The target was DEKNAAC103454, a protein from the Saccharomycetales yeasts, and the sequence used may represent a single domain of it. The binding site was made mostly of loops, with a short stretch of strand and one helical residue.

Target sequence: MTQSNFPKAIVFDLDYTFWPCWCDAHISTPIRVQGKEIIDAKKFRVKLYPDVVPILEYLKERNVKIYTASRTGTPRIAQKMLKLFELDSYIDGSEWGYNSKVEHINRLVTRHNKDLDEEDKEYLKYEDMCLFDDEYRNSDVERLGVTFCHLVDEKLTWVDFRKGIQGWCSGVRAD

Starting minibinder, 63 residues: MLSPESLEAARDALQRLQENPGGSGGPDFRNPAVLERFLEEKARKHPEHREFYRAMIRELRAQ

Structure prediction before any mutation:
Amino acid sequence: MTQSNFPKAIVFDLDYTFWPCWCDAHISTPIRVQGKEIIDAKKFRVKLYPDVVPILEYLKERNVKIYTASRTGTPRIAQKMLKLFELDSYIDGSEWGYNSKVEHINRLVTRHNKDLDEEDKEYLKYEDMCLFDDEYRNSDVERLGVTFCHLVDEKLTWVDFRKGIQGWCSGVRAD
Amino acid sequence: MLSPESLEAARDALQRLQENPGGSGGPDFRNPAVLERFLEEKARKHPEHREFYRAMIRELRAQ
Repeated sequence: MTQSNFPKAIVFDLDYTFWPCWCDAHISTPIRVQGKEIIDAKKFRVKLYPDVVPILEYLKERNVKIYTASRTGTPRIAQKMLKLFELDSYIDGSEWGYNSKVEHINRLVTRHNKDLDEEDKEYLKYEDMCLFDDEYRNSDVERLGVTFCHLVDEKLTWVDFRKGIQGWCSGVRAD
Repeated sequence: MLSPESLEAARDALQRLQENPGGSGGPDFRNPAVLERFLEEKARKHPEHREFYRAMIRELRAQ
């Protein structure tokens, strides 16, 4: 039990959550970093949304697991973007592929719990998790018990982060 | 104006949305009107990719 009043793990989408694009549609290789921007082969420039790094730092300070799940057709581009934006040190694990977010979360939970028993305090249950995602059609994760946190403005912000955490807290308390 | 490569990417992106249409508790992209409205909102919200989303809409309408 890391924090009984805070999720043990948070899963983030990437496109229109960390950055303002669909990386499999809008980004042309090769890509490079210049300052705080990634620049693609067609001179398109992309930055992280401003609240991303502060939120990830906040989560690391609280020892919350940070996962990502992306359905992108170009996971190598997304992985390189995470590396170029220097986010890979924050991320405890990632899932990729056209599978549903339900399947992504199942694989994350399986990997997290690989060597744990249900009695272990670090054992991860679906109810310990939030998914932050810009596309409401991924709310099917709620069938597992995961709290779905819709990013209405299609970017990760403190406002929506706090709303999502409050929603998780309300669900746990409604026991 | 989109390049031929970008037009191909728009067709691929449309296909990806159609292959995972959602529906339970959210918009159902099996309904082309629902998908078109989603793309129109993307074009409005993200002017830097407006022509890309409009190409996807044209492709959807041609089906």

The site offered aromatic surfaces at Tyr16, Trp22, His26, Phe44 and Tyr98, negative charges at Asp24, Asp153 and Glu154, and positive charges that included Lys42 and Arg137. The binder had a Lys42 of its own, so watch which chain is meant. All structures here were modelled, and all effects on binding were predicted from them rather than measured. Each design was made from the best one so far, called the parent.

We began with H46R+H49T, both in the binder loop between helices 2 and 3. His46 had rested against target Tyr16 and hydrogen-bonded to Glu154, while His49 had lain against target His26 and Phe44. In the model, the pair appeared to leave the binder far worse at binding. No reliable bound arrangement emerged, and the parent stayed. A long arginine or a short, branched threonine may have fitted poorly where a flat ring had been, but their effects could not be separated.

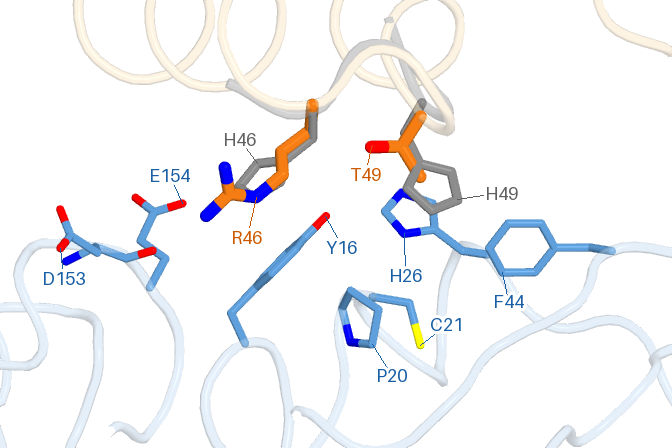
H46R+H49T near target Tyr16, His26, Phe44 and Glu154, with old side chains in gray, new ones in orange and target residues in blue. Here and below, any dashes link polar atoms that lie close in one sampled model; a bond that most other predictions lack is treated as absent in the text.

Next came P27L+F52T. The binder's loop residue Pro27 had only grazed target Tyr136 and Arg137, whereas Phe52, in helix 3, had packed against target Ala25 and His26. The pair was predicted to hurt binding badly and was dropped. Leu27 found no lasting contact, Thr52 just brushed target Phe44, and the binder shifted, exchanging several polar contacts along helix 1. Lost aromatic packing was a plausible cause, though removing the proline could also have loosened its loop.

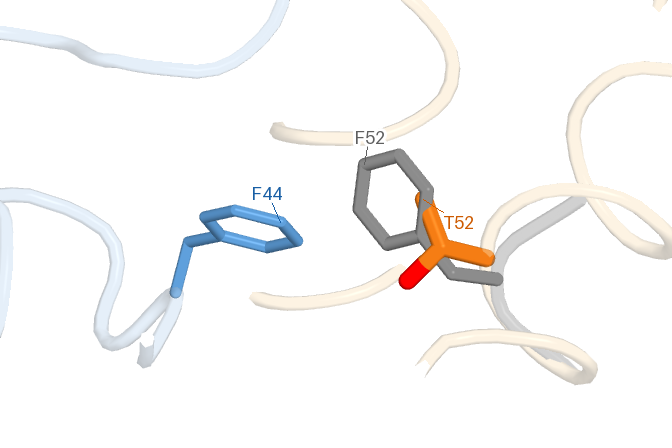
F52T beside target Phe44.

In R16Y+G26L, the old Arg16 in helix 1 had formed a salt bridge with target Asp24 and leaned on Tyr98, while the loop residue Gly26 had skimmed target Tyr136. With these edits in the binder, predicted affinity held about level, so the parent was retained. Tyr16 hydrogen-bonded to target Asp24 and packed against it and Ala25, and Leu26 made only glancing contacts. The binder moved, gaining a salt bridge from its Asp12 to target Lys42 but losing contacts at its Ser6 and Asn20. Gains and losses may have cancelled.

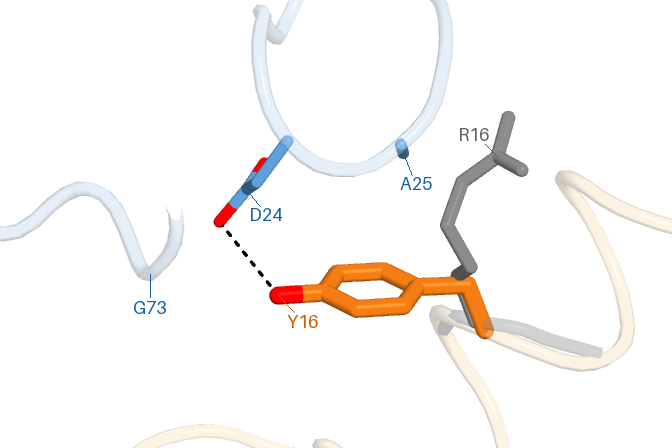
R16Y with target Asp24, Ala25 and Gly73.

H49N replaced just the loop histidine that had lain against target His26 and Phe44. Computed binding deteriorated relative to the parent, and the edit was set aside. Asn49 hydrogen-bonded to target Tyr16 and His26 and still packed against His26, but no longer against Phe44. Binder Asn20 also lost touch with target Arg71. In this parent, the new hydrogen bonds apparently did not repay the lost packing.

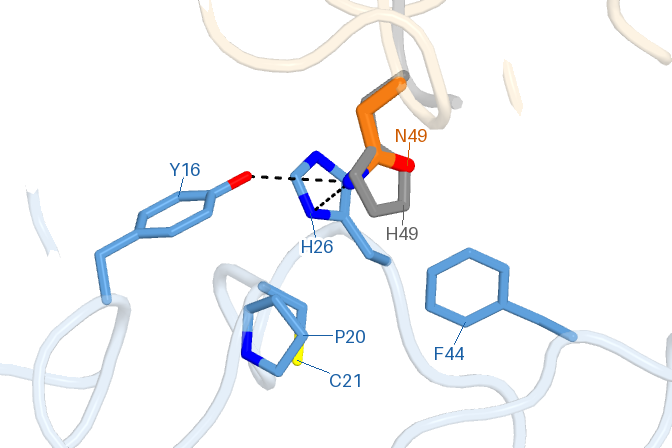
H49N among target Tyr16, Pro20, His26 and Phe44.

E48K reversed the charge of a binder loop residue that had made only faint contact with target Pro20. This design was expected to bind far less tightly than the parent and was discarded. The model could not place it with confidence. So faint a contact did not explain the result, although an extra positive charge might have disturbed the loop or its electrostatic fit to the target.

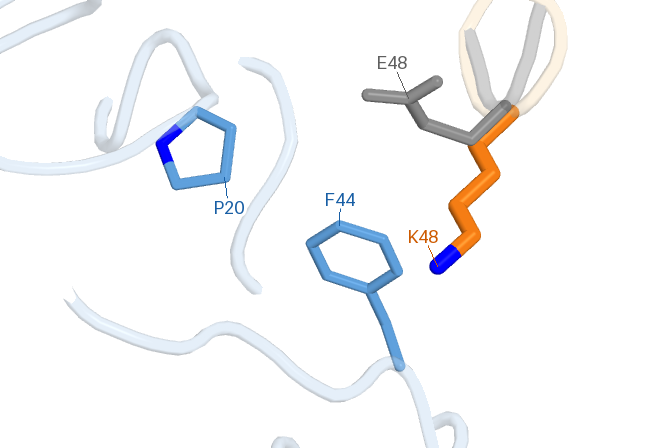
E48K near target Pro20 and Phe44.

M56V changed a methionine in helix 3 that had rested on target Trp22. Carrying this edit, the modelled complex appeared less stable, and the parent stayed. Val56 had no persistent partner on the target, and the binder shifted, its Arg16 leaving target Asp24 and Tyr98 for Ala25. Valine was probably too short to reach the tryptophan, and its branching near the backbone also makes it less suited to a helix.

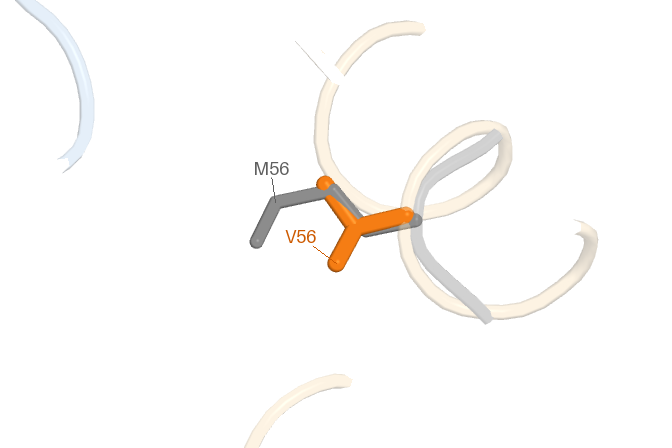
M56V in the binder, with no target residue near enough to be drawn.

K42V altered the binder's own Lys42, in helix 2, which had packed against target Trp22 and Glu154 and formed salt bridges with Asp134 and Glu154. In the model, the edit left a much poorer binder, and it was rejected. No dependable complex was obtained. Lysine likely did two jobs here, laying its hydrocarbon stem on the ring and presenting its charged tip to the acids. Valine had neither the reach nor the charge.

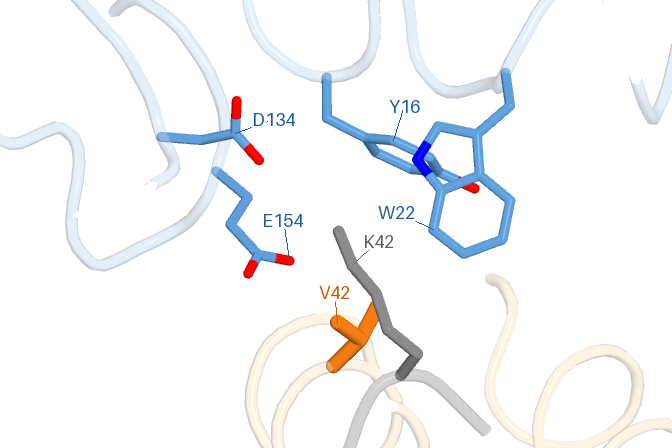
Binder edit K42V with target Tyr16, Trp22, Asp134 and Glu154.

Consider next E8D+Q15E, at two helix 1 positions that had made no consistent contact with the target. The pair was predicted to help binding, and this design became the parent. Asp8 formed a salt bridge with target Lys42, which gave up its hydrogen bond to binder Ser6, while Glu15 stayed out of contact. The new charge pair was the most visible explanation, but neither edit was tested alone, and the added negative charge at position 15 may have contributed.

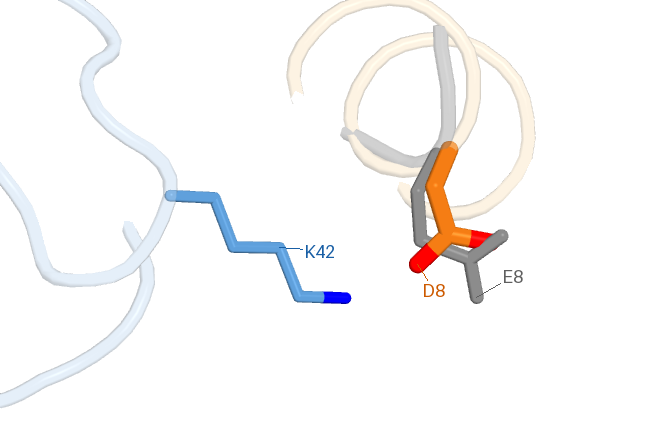
E8D beside target Lys42.

K45I replaced a helix 2 lysine that had hydrogen-bonded to the backbone of target Val152 and met Glu154 through both packing and a salt bridge. When isoleucine went in, predicted affinity fell, so the lysine was kept. Ile45 still lay against target Glu154 but made neither polar interaction. This suggested that packing alone was not enough at this acidic patch.

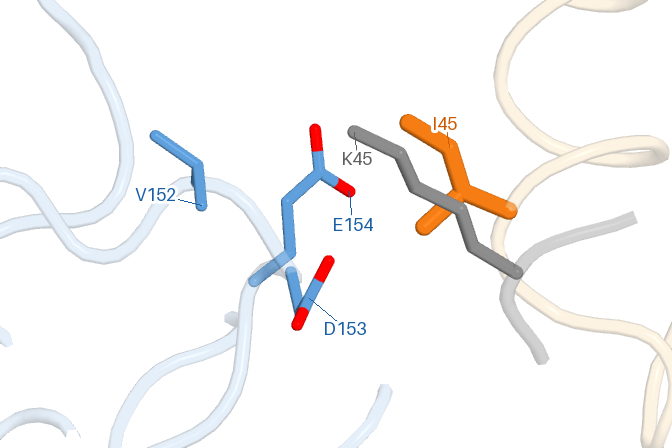
K45I alongside target Val152, Asp153 and Glu154.

G23Q added a side chain to a binder loop position that had just brushed target Arg137. Computed binding held roughly steady, and the edit was not carried forward. Gln23 packed against target Tyr98. The benefit of that contact may have been offset by the cost of ordering a flexible side chain or of losing glycine's backbone freedom.

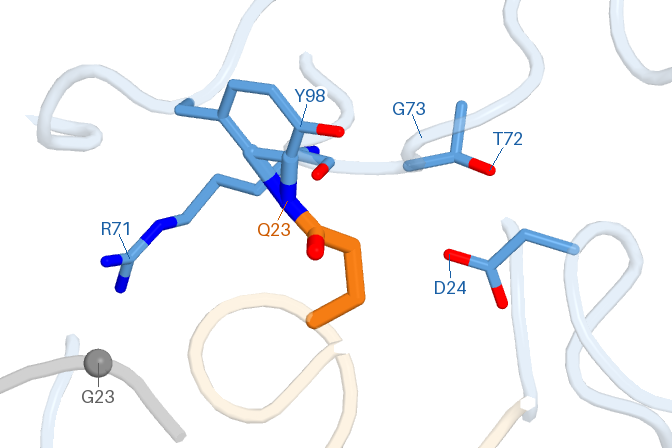
G23Q near target Asp24, Arg71 and Tyr98.

N20R changed a residue in the loop after helix 1 that, in the current parent, had only lightly touched target Tyr98. The design was expected to bind more tightly than the parent and took its place. Arg20 packed against target Trp22 and formed a salt bridge with Asp24, while binder Pro21 settled onto target Tyr98. Arginine probably suited this spot because one long side chain could both lie against the ring and pair with the nearby acid.

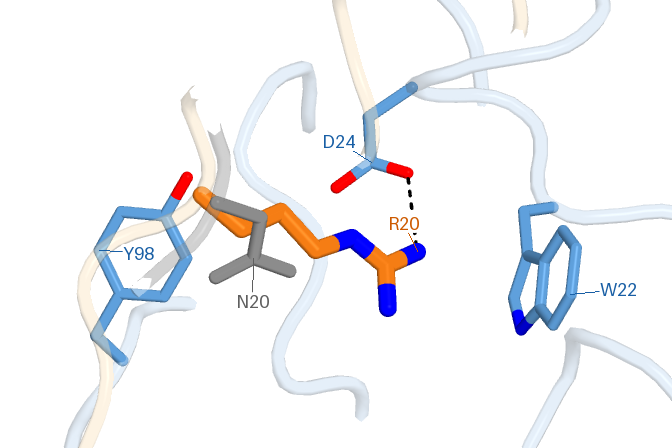
N20R with target Trp22, Asp24 and Tyr98.

K45G+H46D changed two neighbours at the end of helix 2. Both had engaged target Glu154, with Lys45 also bonding to the target's Val152 backbone and His46 resting on its Tyr16. With this pair, the modelled complex appeared far less stable, and the parent stood. Gly45 kept no regular contact and Asp46 scarcely reached target Tyr16 and Pro20. New links from binder Glu48 to target Lys47 and from binder Tyr53 to target His26 did not compensate. The likely trouble was removing two partners of Glu154 while placing a like charge nearby.

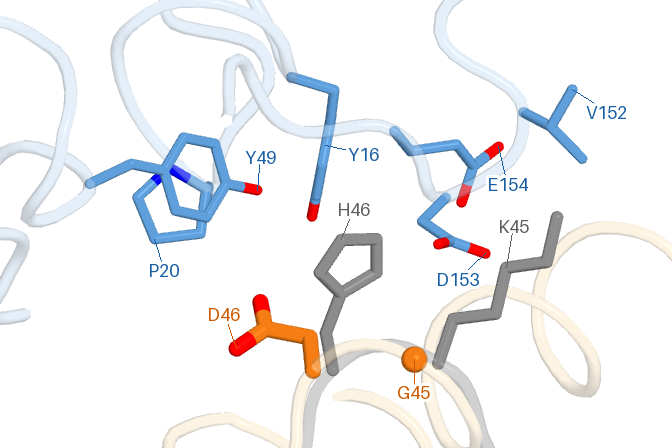
K45G+H46D near target Tyr16, Pro20, Val152 and Glu154.

F38V shortened a helix 2 side chain that had packed against target Trp22. In the model, it appeared to make the binder better at binding, and this design became the parent. Val38 packed against the same tryptophan, so the contacts did not explain the gain. Perhaps the smaller group left more room around a ring that now also touched binder Arg20.

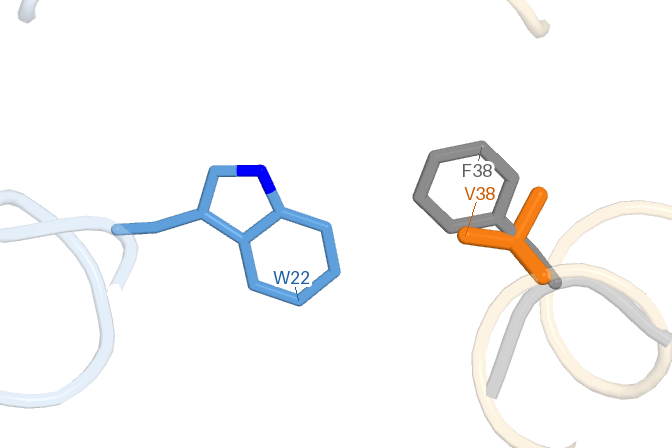
F38V beside target Trp22.

H49N then came up again. In this parent, His49 had packed against target Pro20 and Phe44 and hydrogen-bonded to the backbones of Pro20 and Arg45. The edit was predicted to make little difference to binding, and the histidine stayed. Asn49 only grazed target Pro20 and Phe44, which left the tolerance unexplained. Since the same edit had been unfavourable earlier, its effect seemed to depend on the surrounding interface.

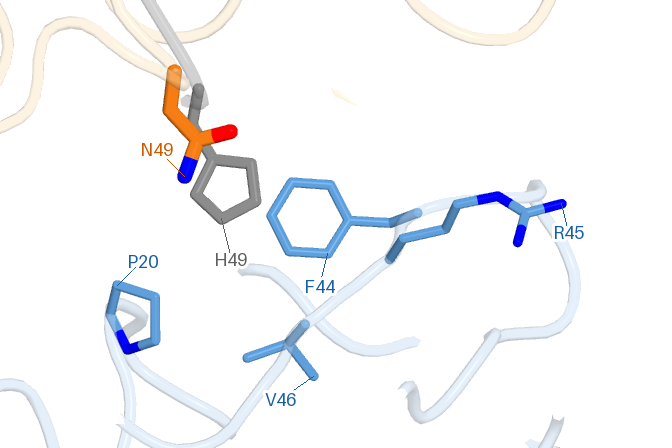
H49N with target Pro20, Phe44, Arg45 and Val46.

H46M replaced the loop histidine that had packed against target Tyr16 and Glu154 and hydrogen-bonded to the latter. With methionine in place, predicted affinity was about unchanged, and the parent was kept. Met46 preserved both packing contacts without the hydrogen bond, although binder Lys42, Lys45 and His49 each lost some packing. Filling this space with an uncharged side chain may have mattered more than the bond, a reading consistent with the earlier pairs that put arginine or aspartate here.

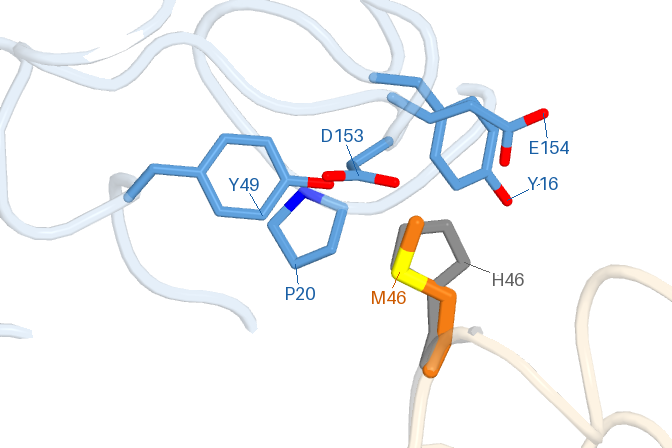
H46M among target Tyr16, Pro20, Tyr49 and Glu154.

D12F+R16F put two aromatic rings on helix 1. Asp12 had formed a salt bridge with target Lys42, and Arg16 had by now come to rest on target Ala25, hydrogen-bonding to Ser28 and the backbones of Ala25 and Ile27. The design was expected to bind far more weakly than the parent and was dropped. It yielded no trustworthy docked structure. Phenylalanine side chains could supply none of those polar bonds, which probably mattered, though the loss could not be assigned to either edit.

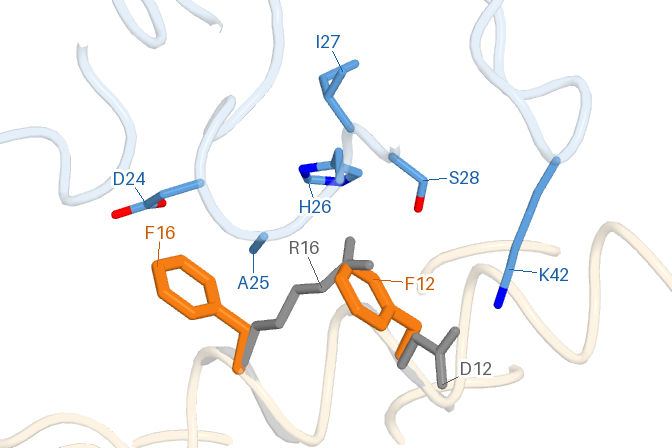
D12F+R16F near target Ala25, Ile27, Ser28 and Lys42.

D8Y+A9W changed two helix 1 residues that had faced target Lys42, Asp8 through a salt bridge and Ala9 through packing. Carrying these edits, the computed complex appeared less stable, and the parent remained. Trp9 still packed against the lysine, but Tyr8 found no stable partner. Losing the charge pair was a likely cause, although the bulk of tryptophan could also have played a part.

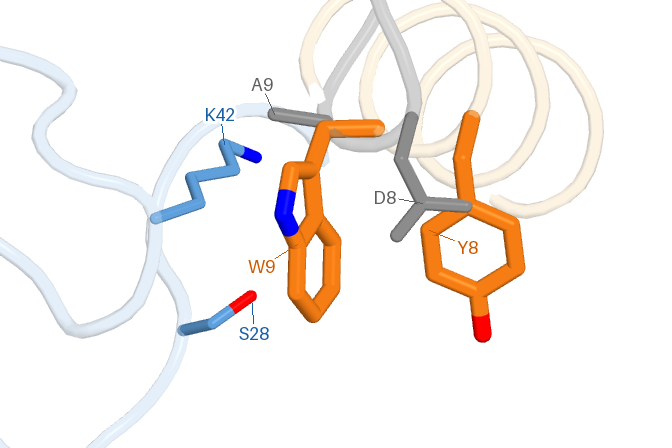
D8Y+A9W with target Ser28 and Lys42.

The best design overall carried E8D+Q15E+N20R+F38V. It was predicted to bind far better than the starting minibinder, and its interface was modelled with confidence.

Final sequence: MLSPESLDAARDALERLQERPGGSGGPDFRNPAVLERVLEEKARKHPEHREFYRAMIRELRAQ

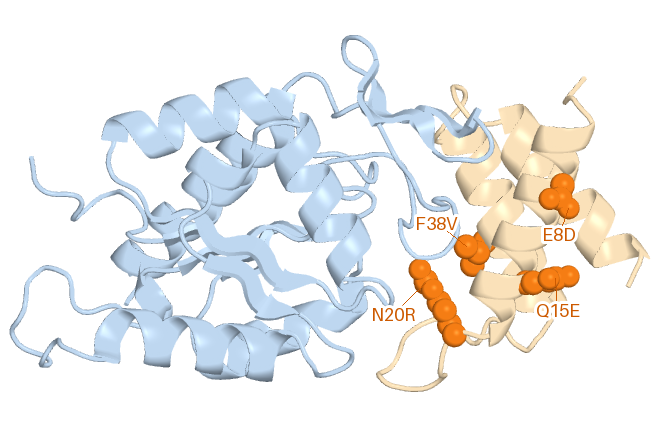
The whole final complex, with the target in pale blue, the binder in pale orange and side chains that differ from the start as orange spheres.

Taken together, the predictions favored a binder that surrounded target Trp22 with aliphatic side chains and matched the charges around it. Binder Leu17, Val38 and Leu39 packed against that ring, with valine preferred to phenylalanine at position 38. Long, positive side chains suited binder positions 20 and 42, where they touched the ring while pairing with target Asp24 and Glu154, respectively. Glu154 was also served by binder Lys45 and by histidine or methionine at position 46. Target Lys42 was met by the acidic Asp8 and Asp12 of helix 1, and binder Arg16 donated hydrogen bonds to the target loop from Ala25 to Ser28. Binder His49, Phe52 and Tyr53 covered the patch formed by target Tyr16, Pro20, His26 and Phe44, although the need for His49 varied with the parent.

The predictions went against replacing binder Lys42 or Lys45 with branched hydrophobic residues, reversing the charge at Glu48 and, in the starting design, shortening Met56 to valine. Judging from paired edits, they also disfavored charged residues at position 46, loss of the ring at position 52, and bulky aromatics in place of the helix 1 acids that faced target Lys42.